A site made mostly of loops, with aromatic rings set among charged groups, poses a chemical problem: a binder must cover the rings without leaving buried polar atoms unpaired. Here the site belongs to low molecular weight phosphotyrosine protein phosphatase 2 (primo-2) of Drosophila melanogaster, and the binder is a nanobody. All structures and outcomes are computed, not measured.

Target sequence: MGKRSQKSSVLMVCVGNLCRSPIAEAVMRDLVARAGLQGEWHVESAGIEDWHSGHQPDERALNVLARHNIEYNGKARVLAPEDFLEFDYIFAMDLSNLAALRRMAPKGTTAKLLILGNFGLKPDERIIEDPYYDIGEASFEEIYRQCSIACRNFLKQARLKQIM

Starting nanobody: EVQLVESGGGLVQPGGSLTLSCAASGSTFSSYRLAWYRQAPGKKRELVAGITSGGRTKYMDSVKGRFTISRDNAKNSVYLQMNSLRAEDTAVYYCAAHTWSEPYGRLDYWGQGTLVTVSS

Numbering is sequential along each chain, with no antibody scheme. Each step edits the incumbent, the best design so far.

## Step 1

The starting nanobody has no reliable pose from which to read contacts. Should we expect R33F/K58R, in CDR1 and CDR2, to improve it?

Prediction: No, expect an equally poor binder, still without a settled pose. The start remains the incumbent.

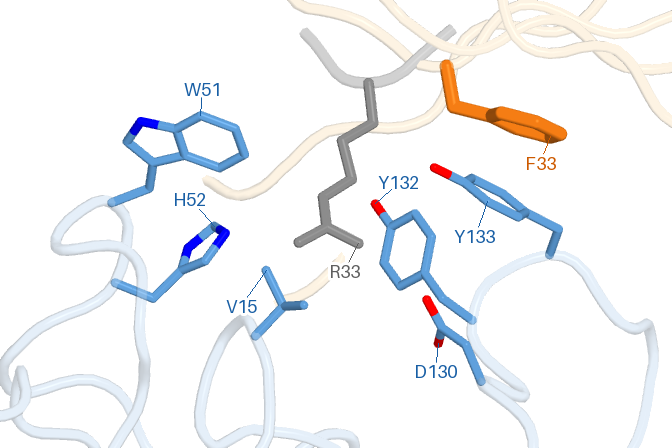
R33F near target Trp51, Tyr132 and Tyr133, with the old side chain gray, the new one orange and target residues blue. Here and below, any dashes link polar atoms that lie close in one sampled model; some don't hold up in repeat predictions, and the text doesn't count them.

## Step 2

Is binding impaired by S31I, which makes a small polar CDR1 residue hydrophobic?

Prediction: No, it stays just as poor. No dependable pose emerges, and the edit is dropped.

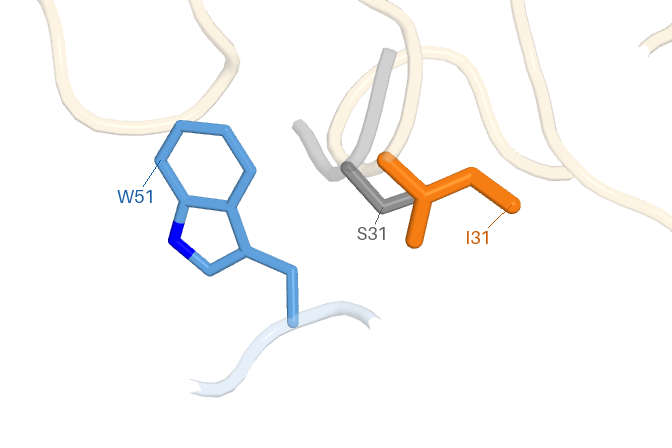
S31I near target Trp51.

## Step 3

Does the R33A/S53Y/K58R variant, altered in CDR1 and CDR2, bind less well than the incumbent?

Prediction: No, it binds far better and becomes the incumbent. Ala33 rests against target Tyr132 and Tyr133. Arg58 meets target Tyr133 and hydrogen-bonds to the Asp130 backbone, while binder Tyr53 has no stable partner. Alanine plausibly makes room for the target's rings where arginine and phenylalanine do not, though no edit is isolated.

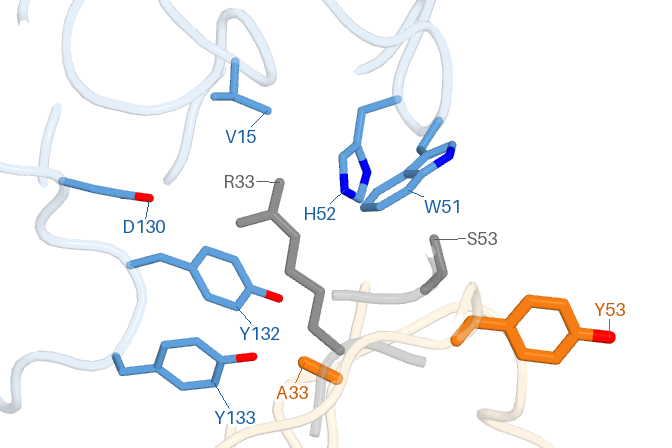
R33A/S53Y near target Trp51, Tyr132 and Tyr133.

## Step 4

Binder Tyr32 touches target His52, Ala33 meets the target's tyrosine pair, and Tyr53 is unengaged. What is the impact of Y32N/A33Y/Y53S?

Prediction: Binding strength falls sharply and the pose becomes uncertain, so the incumbent stays. Renewed bulk at position 33 may crowd the target, although losing either binder ring could also matter.

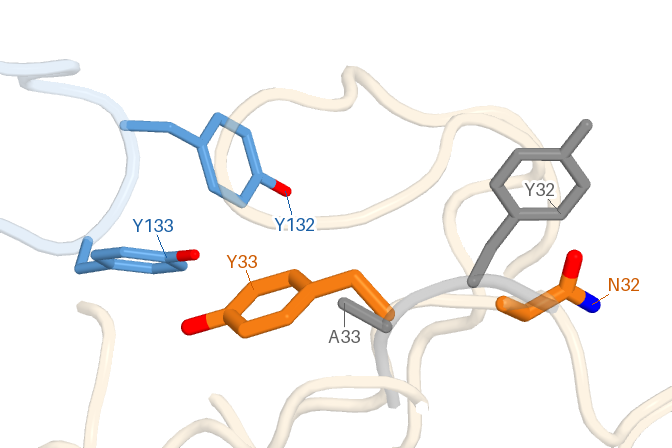
Y32N/A33Y near target Tyr132 and Tyr133, with the old binder laid onto the new pose.

## Step 5

In CDR3, Glu102 grazes target His55. Arg106, though close to the target's like-charged Arg60, forms a salt bridge with its Asp58, packs against its Tyr132 and hydrogen-bonds to that tyrosine's backbone. What consequence does E102Q/R106L have?

Prediction: Binding becomes far weaker, with no reliable pose, and both edits are dropped. Losing Arg106 is the likelier cause, since leucine supplies neither charge nor side-chain hydrogen bonds.

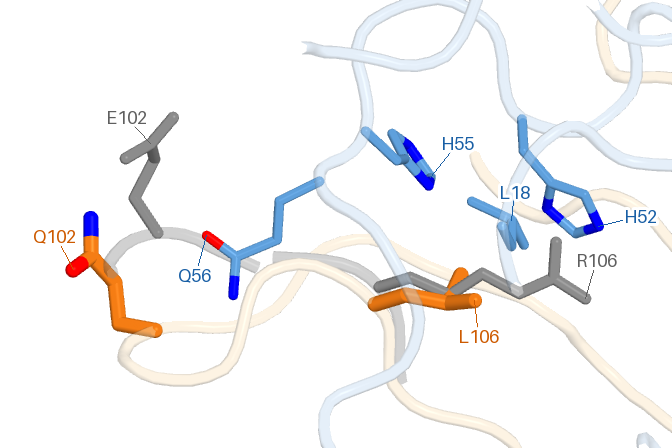
E102Q/R106L with target His52, His55 and Gln56, the old binder overlaid on the new pose.

## Step 6

Binder Ser31 and Tyr53 lack steady contacts. After S31I/Y53H, does the binder attach better?

Prediction: No, it attaches less well, and the incumbent stays. His53 reaches target Trp51, but binder Ala33 and Arg58 lose their packing against target Tyr133, apparently a poor trade.

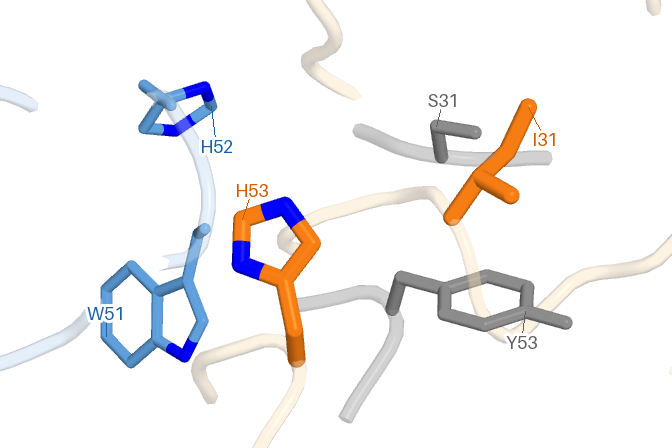
S31I/Y53H near target Trp51 and His52.

## Step 7

Binder Ser31 is unengaged, and Tyr104 in CDR3 brushes target Gln56 and Glu59. If we introduce S31L/Y104Q, should we expect improvement?

Prediction: Yes, improvement is expected, and both edits carry forward. Leu31 only grazes target Trp51, and Gln104 target Gln56. The benefit may be indirect: binder Tyr32 gains a hydrogen bond to target Glu49 and packing against target Tyr132, which binder Ala33 releases.

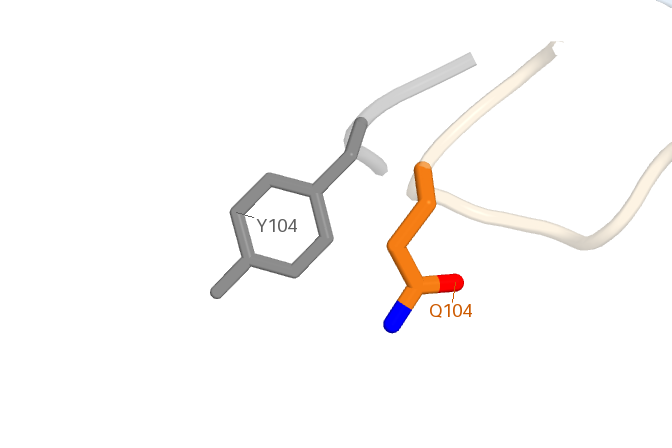
Y104Q, with no target residue close enough to draw.

## Step 8

Binder Tyr32 now hydrogen-bonds to target Glu49 and lies against target Trp51, His52 and Tyr132. Is binding impaired by Y32N?

Prediction: Yes, it is impaired, so Tyr32 stays. Asn32 offers only a hydrogen bond to target His52. Packing gained elsewhere does not compensate, probably because a short amide cannot span the aromatic cluster and reach the acid as tyrosine does.

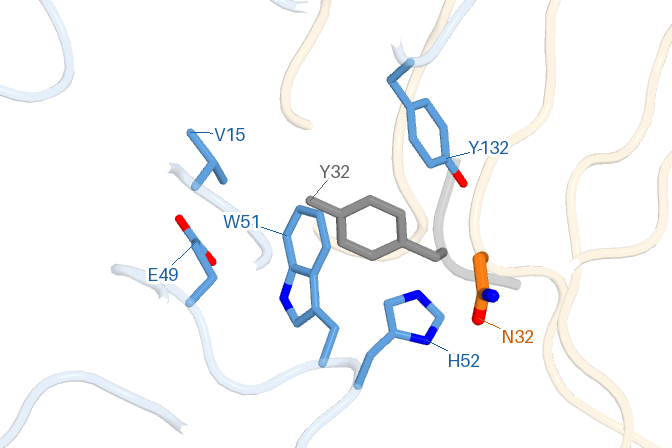
Y32N among target Glu49, Trp51, His52 and Tyr132.

## Step 9

Phe29 in CDR1 skims target Trp51. In CDR3, Gln104 skims target Gln56, while Ser101 and Leu107 lack stable partners. Does F29V/S101T/Q104S/L107T bind less well than the incumbent?

Prediction: No, it binds slightly better and takes over. Of the new residues, only Ser104 engages, hydrogen-bonding through its backbone to target Gln56. Binder Trp100 gains a hydrogen bond to the Gln56 backbone and, like Ala33, packing against target Tyr132. CDR3 may sit better, but no single edit can be credited.

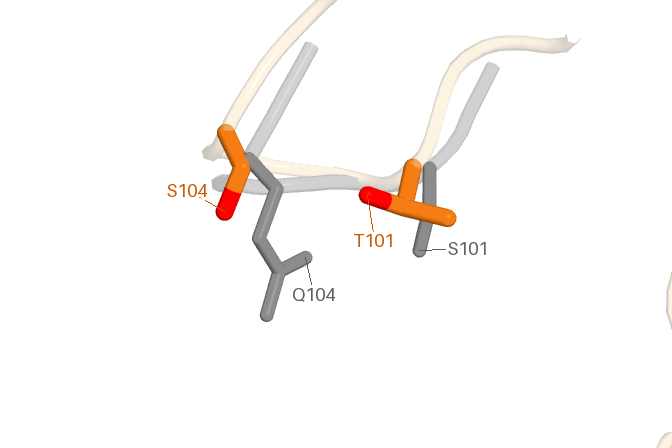
S101T/Q104S, with no target residue close enough to draw.

## Step 10

Ser30 in CDR1 lies against target Trp51, and Gly54 in CDR2 has no lasting contact. What is the impact of S30R/G54S?

Prediction: Binding strength decreases, and the incumbent stays. Arg30 still meets target Trp51, and Ser54 grazes target Glu49. The cost may lie elsewhere: binder Ala33 and Trp100 leave target Tyr132, and binder Ile51 loses its backbone hydrogen bond to target Tyr133.

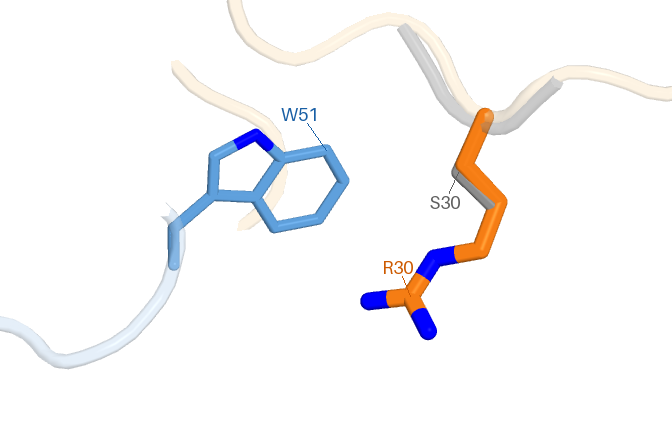
S30R beside target Trp51.

## Step 11

Binder Leu31 lightly touches target Trp51. What consequence does L31I have?

Prediction: Essentially none; binding is about unchanged, and Leu31 stays. Ile31 makes no steady contact, and binder Trp100 trades packing against target Leu18 and His52 for Gln56. This peripheral position seems to accept either isomer.

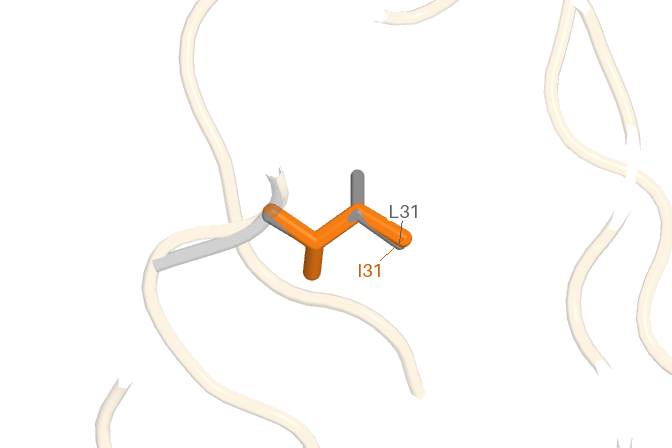
L31I, with no target residue close enough to draw.

## Step 12

Binder Ser30 and, faintly, Leu31 touch target Trp51. Binder Arg58 now forms a salt bridge with target Asp130 and packs against Tyr133. After S30R/L31I/R58K, does the binder attach better?

Prediction: Yes, slightly better, and all three edits carry forward. Lys58 keeps target Tyr133 and hydrogen-bonds to the Asp130 backbone. Arg30 grazes target Trp51, and Ile31 is unengaged. New packing of binder Tyr32, Arg56 and Trp100 against target Glu49, Val15 and Trp51, respectively, may outweigh the lost salt bridge and some lost packing.

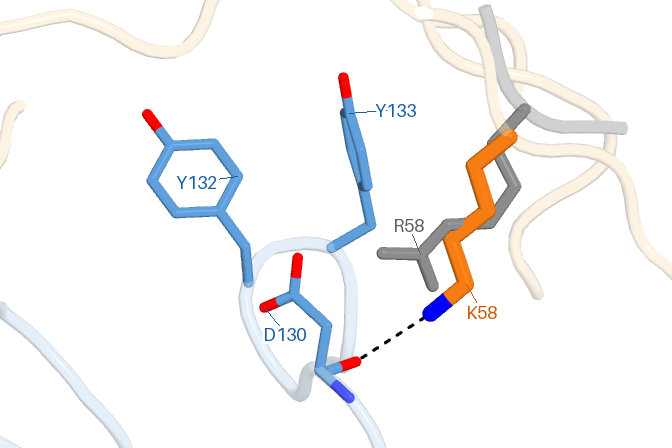
R58K near target Asp130, Tyr132 and Tyr133.

## Step 13

Binder Val29, Gly54 and Thr101 have no steady target partners. Should we expect V29F/G54A/T101S to improve binding?

Prediction: No, expect a slight decline; the incumbent stays. The new residues are equally unengaged, so direct contacts do not explain this. Binder Arg56 leaves target Val15, while binder Arg30 and Tyr53 replace Trp100 against target Trp51.

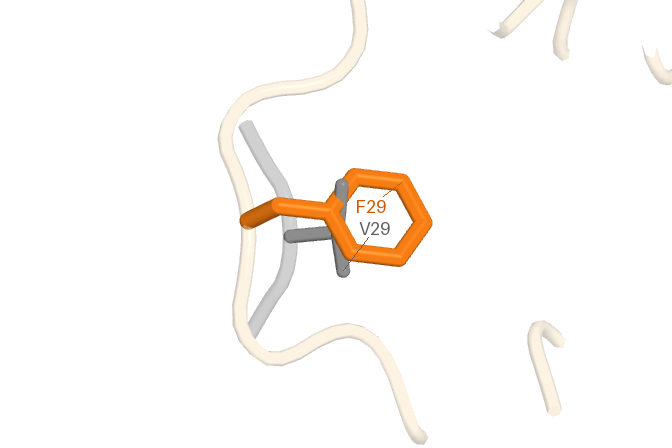
V29F, with no target residue close enough to draw.

## Step 14

Binder Lys58 holds the target's Asp130 backbone and Tyr133, while His98 in CDR3 lies against target Tyr132 and Tyr133. Is binding impaired by K58V/H98F?

Prediction: Yes, it is impaired, and the edits are dropped. Both new residues keep their predecessors' packing, but hydrogen bonds vanish from position 58 and the binder's Ile51 backbone, and its Tyr32 loses some packing. Hydrophobic contact alone seems insufficient here.

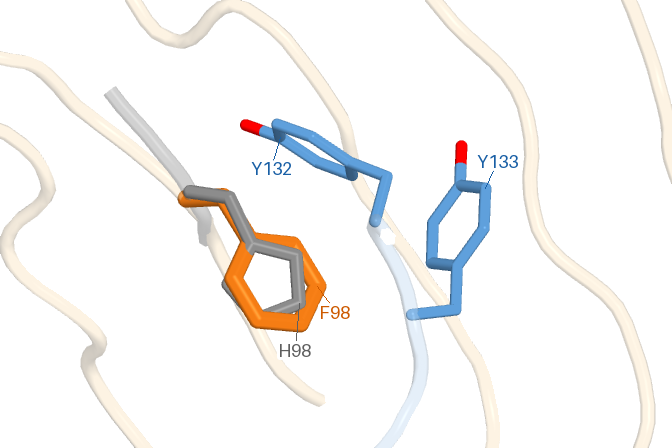
H98F beside target Tyr132 and Tyr133.

## Step 15

Binder Ile31, Gly54 and Thr101 make no lasting contacts. Does I31F/G54S/T101S bind less well than the incumbent?

Prediction: Yes, less well, so the incumbent stays. Phe31 brushes target Trp51, and Ser54 target Glu49. Binder Tyr53 gains packing against Trp51 as Trp100 loses it, perhaps because the added ring disturbs this edge.

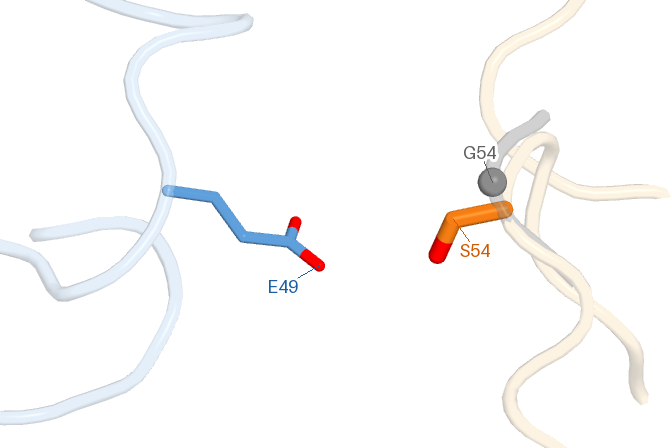
G54S near target Glu49.

## Step 16

The binder's framework Met60, like Gly54 and Thr101, has no stable target contact. What is the impact of G54S/M60A/T101S?

Prediction: Binding strength is essentially unaffected, and the incumbent stays. Ser54 again brushes target Glu49, while Ala60 and Ser101 are unengaged. The shared edits point to Phe31 as the liability in step 15, unless M60A masks a cost here.

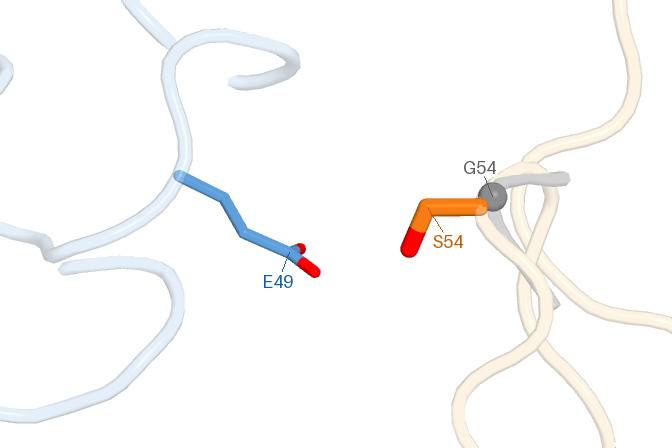
G54S beside target Glu49.

## What the target favors

The best design comes from step 12. It carries F29V/S30R/S31I/R33A/S53Y/S101T/Y104S/L107T, has a confidently modelled interface, and is predicted to bind far better than the start.

Final sequence: EVQLVESGGGLVQPGGSLTLSCAASGSTVRIYALAWYRQAPGKKRELVAGITYGGRTKYMDSVKGRFTISRDNAKNSVYLQMNSLRAEDTAVYYCAAHTWTEPSGRTDYWGQGTLVTVSS

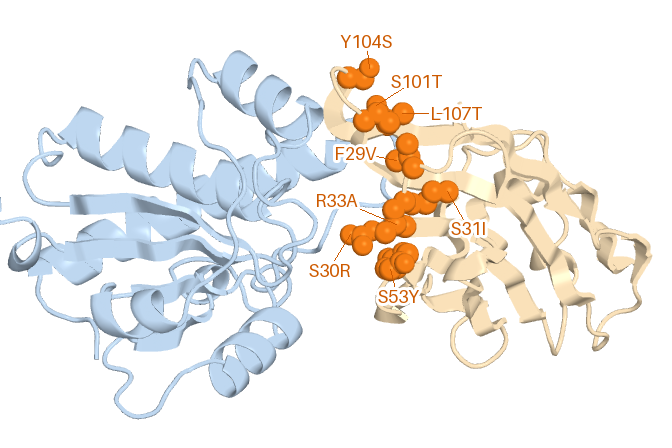
The final complex, target pale blue and binder pale orange, with side chains that differ from the start as orange spheres.

The predictions favor enclosing target Tyr132 and Tyr133. The binder does this with a small Ala33, His98 and the Ile51 backbone, helped by framework Ala35, Tyr37 and Leu47. Its Tyr37 and Arg45 also cover target Ile135. Aromatic residues suit the neighboring patch: Tyr32 against target Glu49, Trp51 and His52, and Trp100 against target Trp51, His55 and Gln56.

They also favor basic side chains near the target's acids: Arg106 for Asp58, Arg56 for Glu49, and lysine or arginine at 58 for Asp130. They disfavor asparagine at binder position 32 and, on the less direct evidence of combined edits, bulk at 33, phenylalanine at 31, and purely hydrophobic residues at 58 or 106.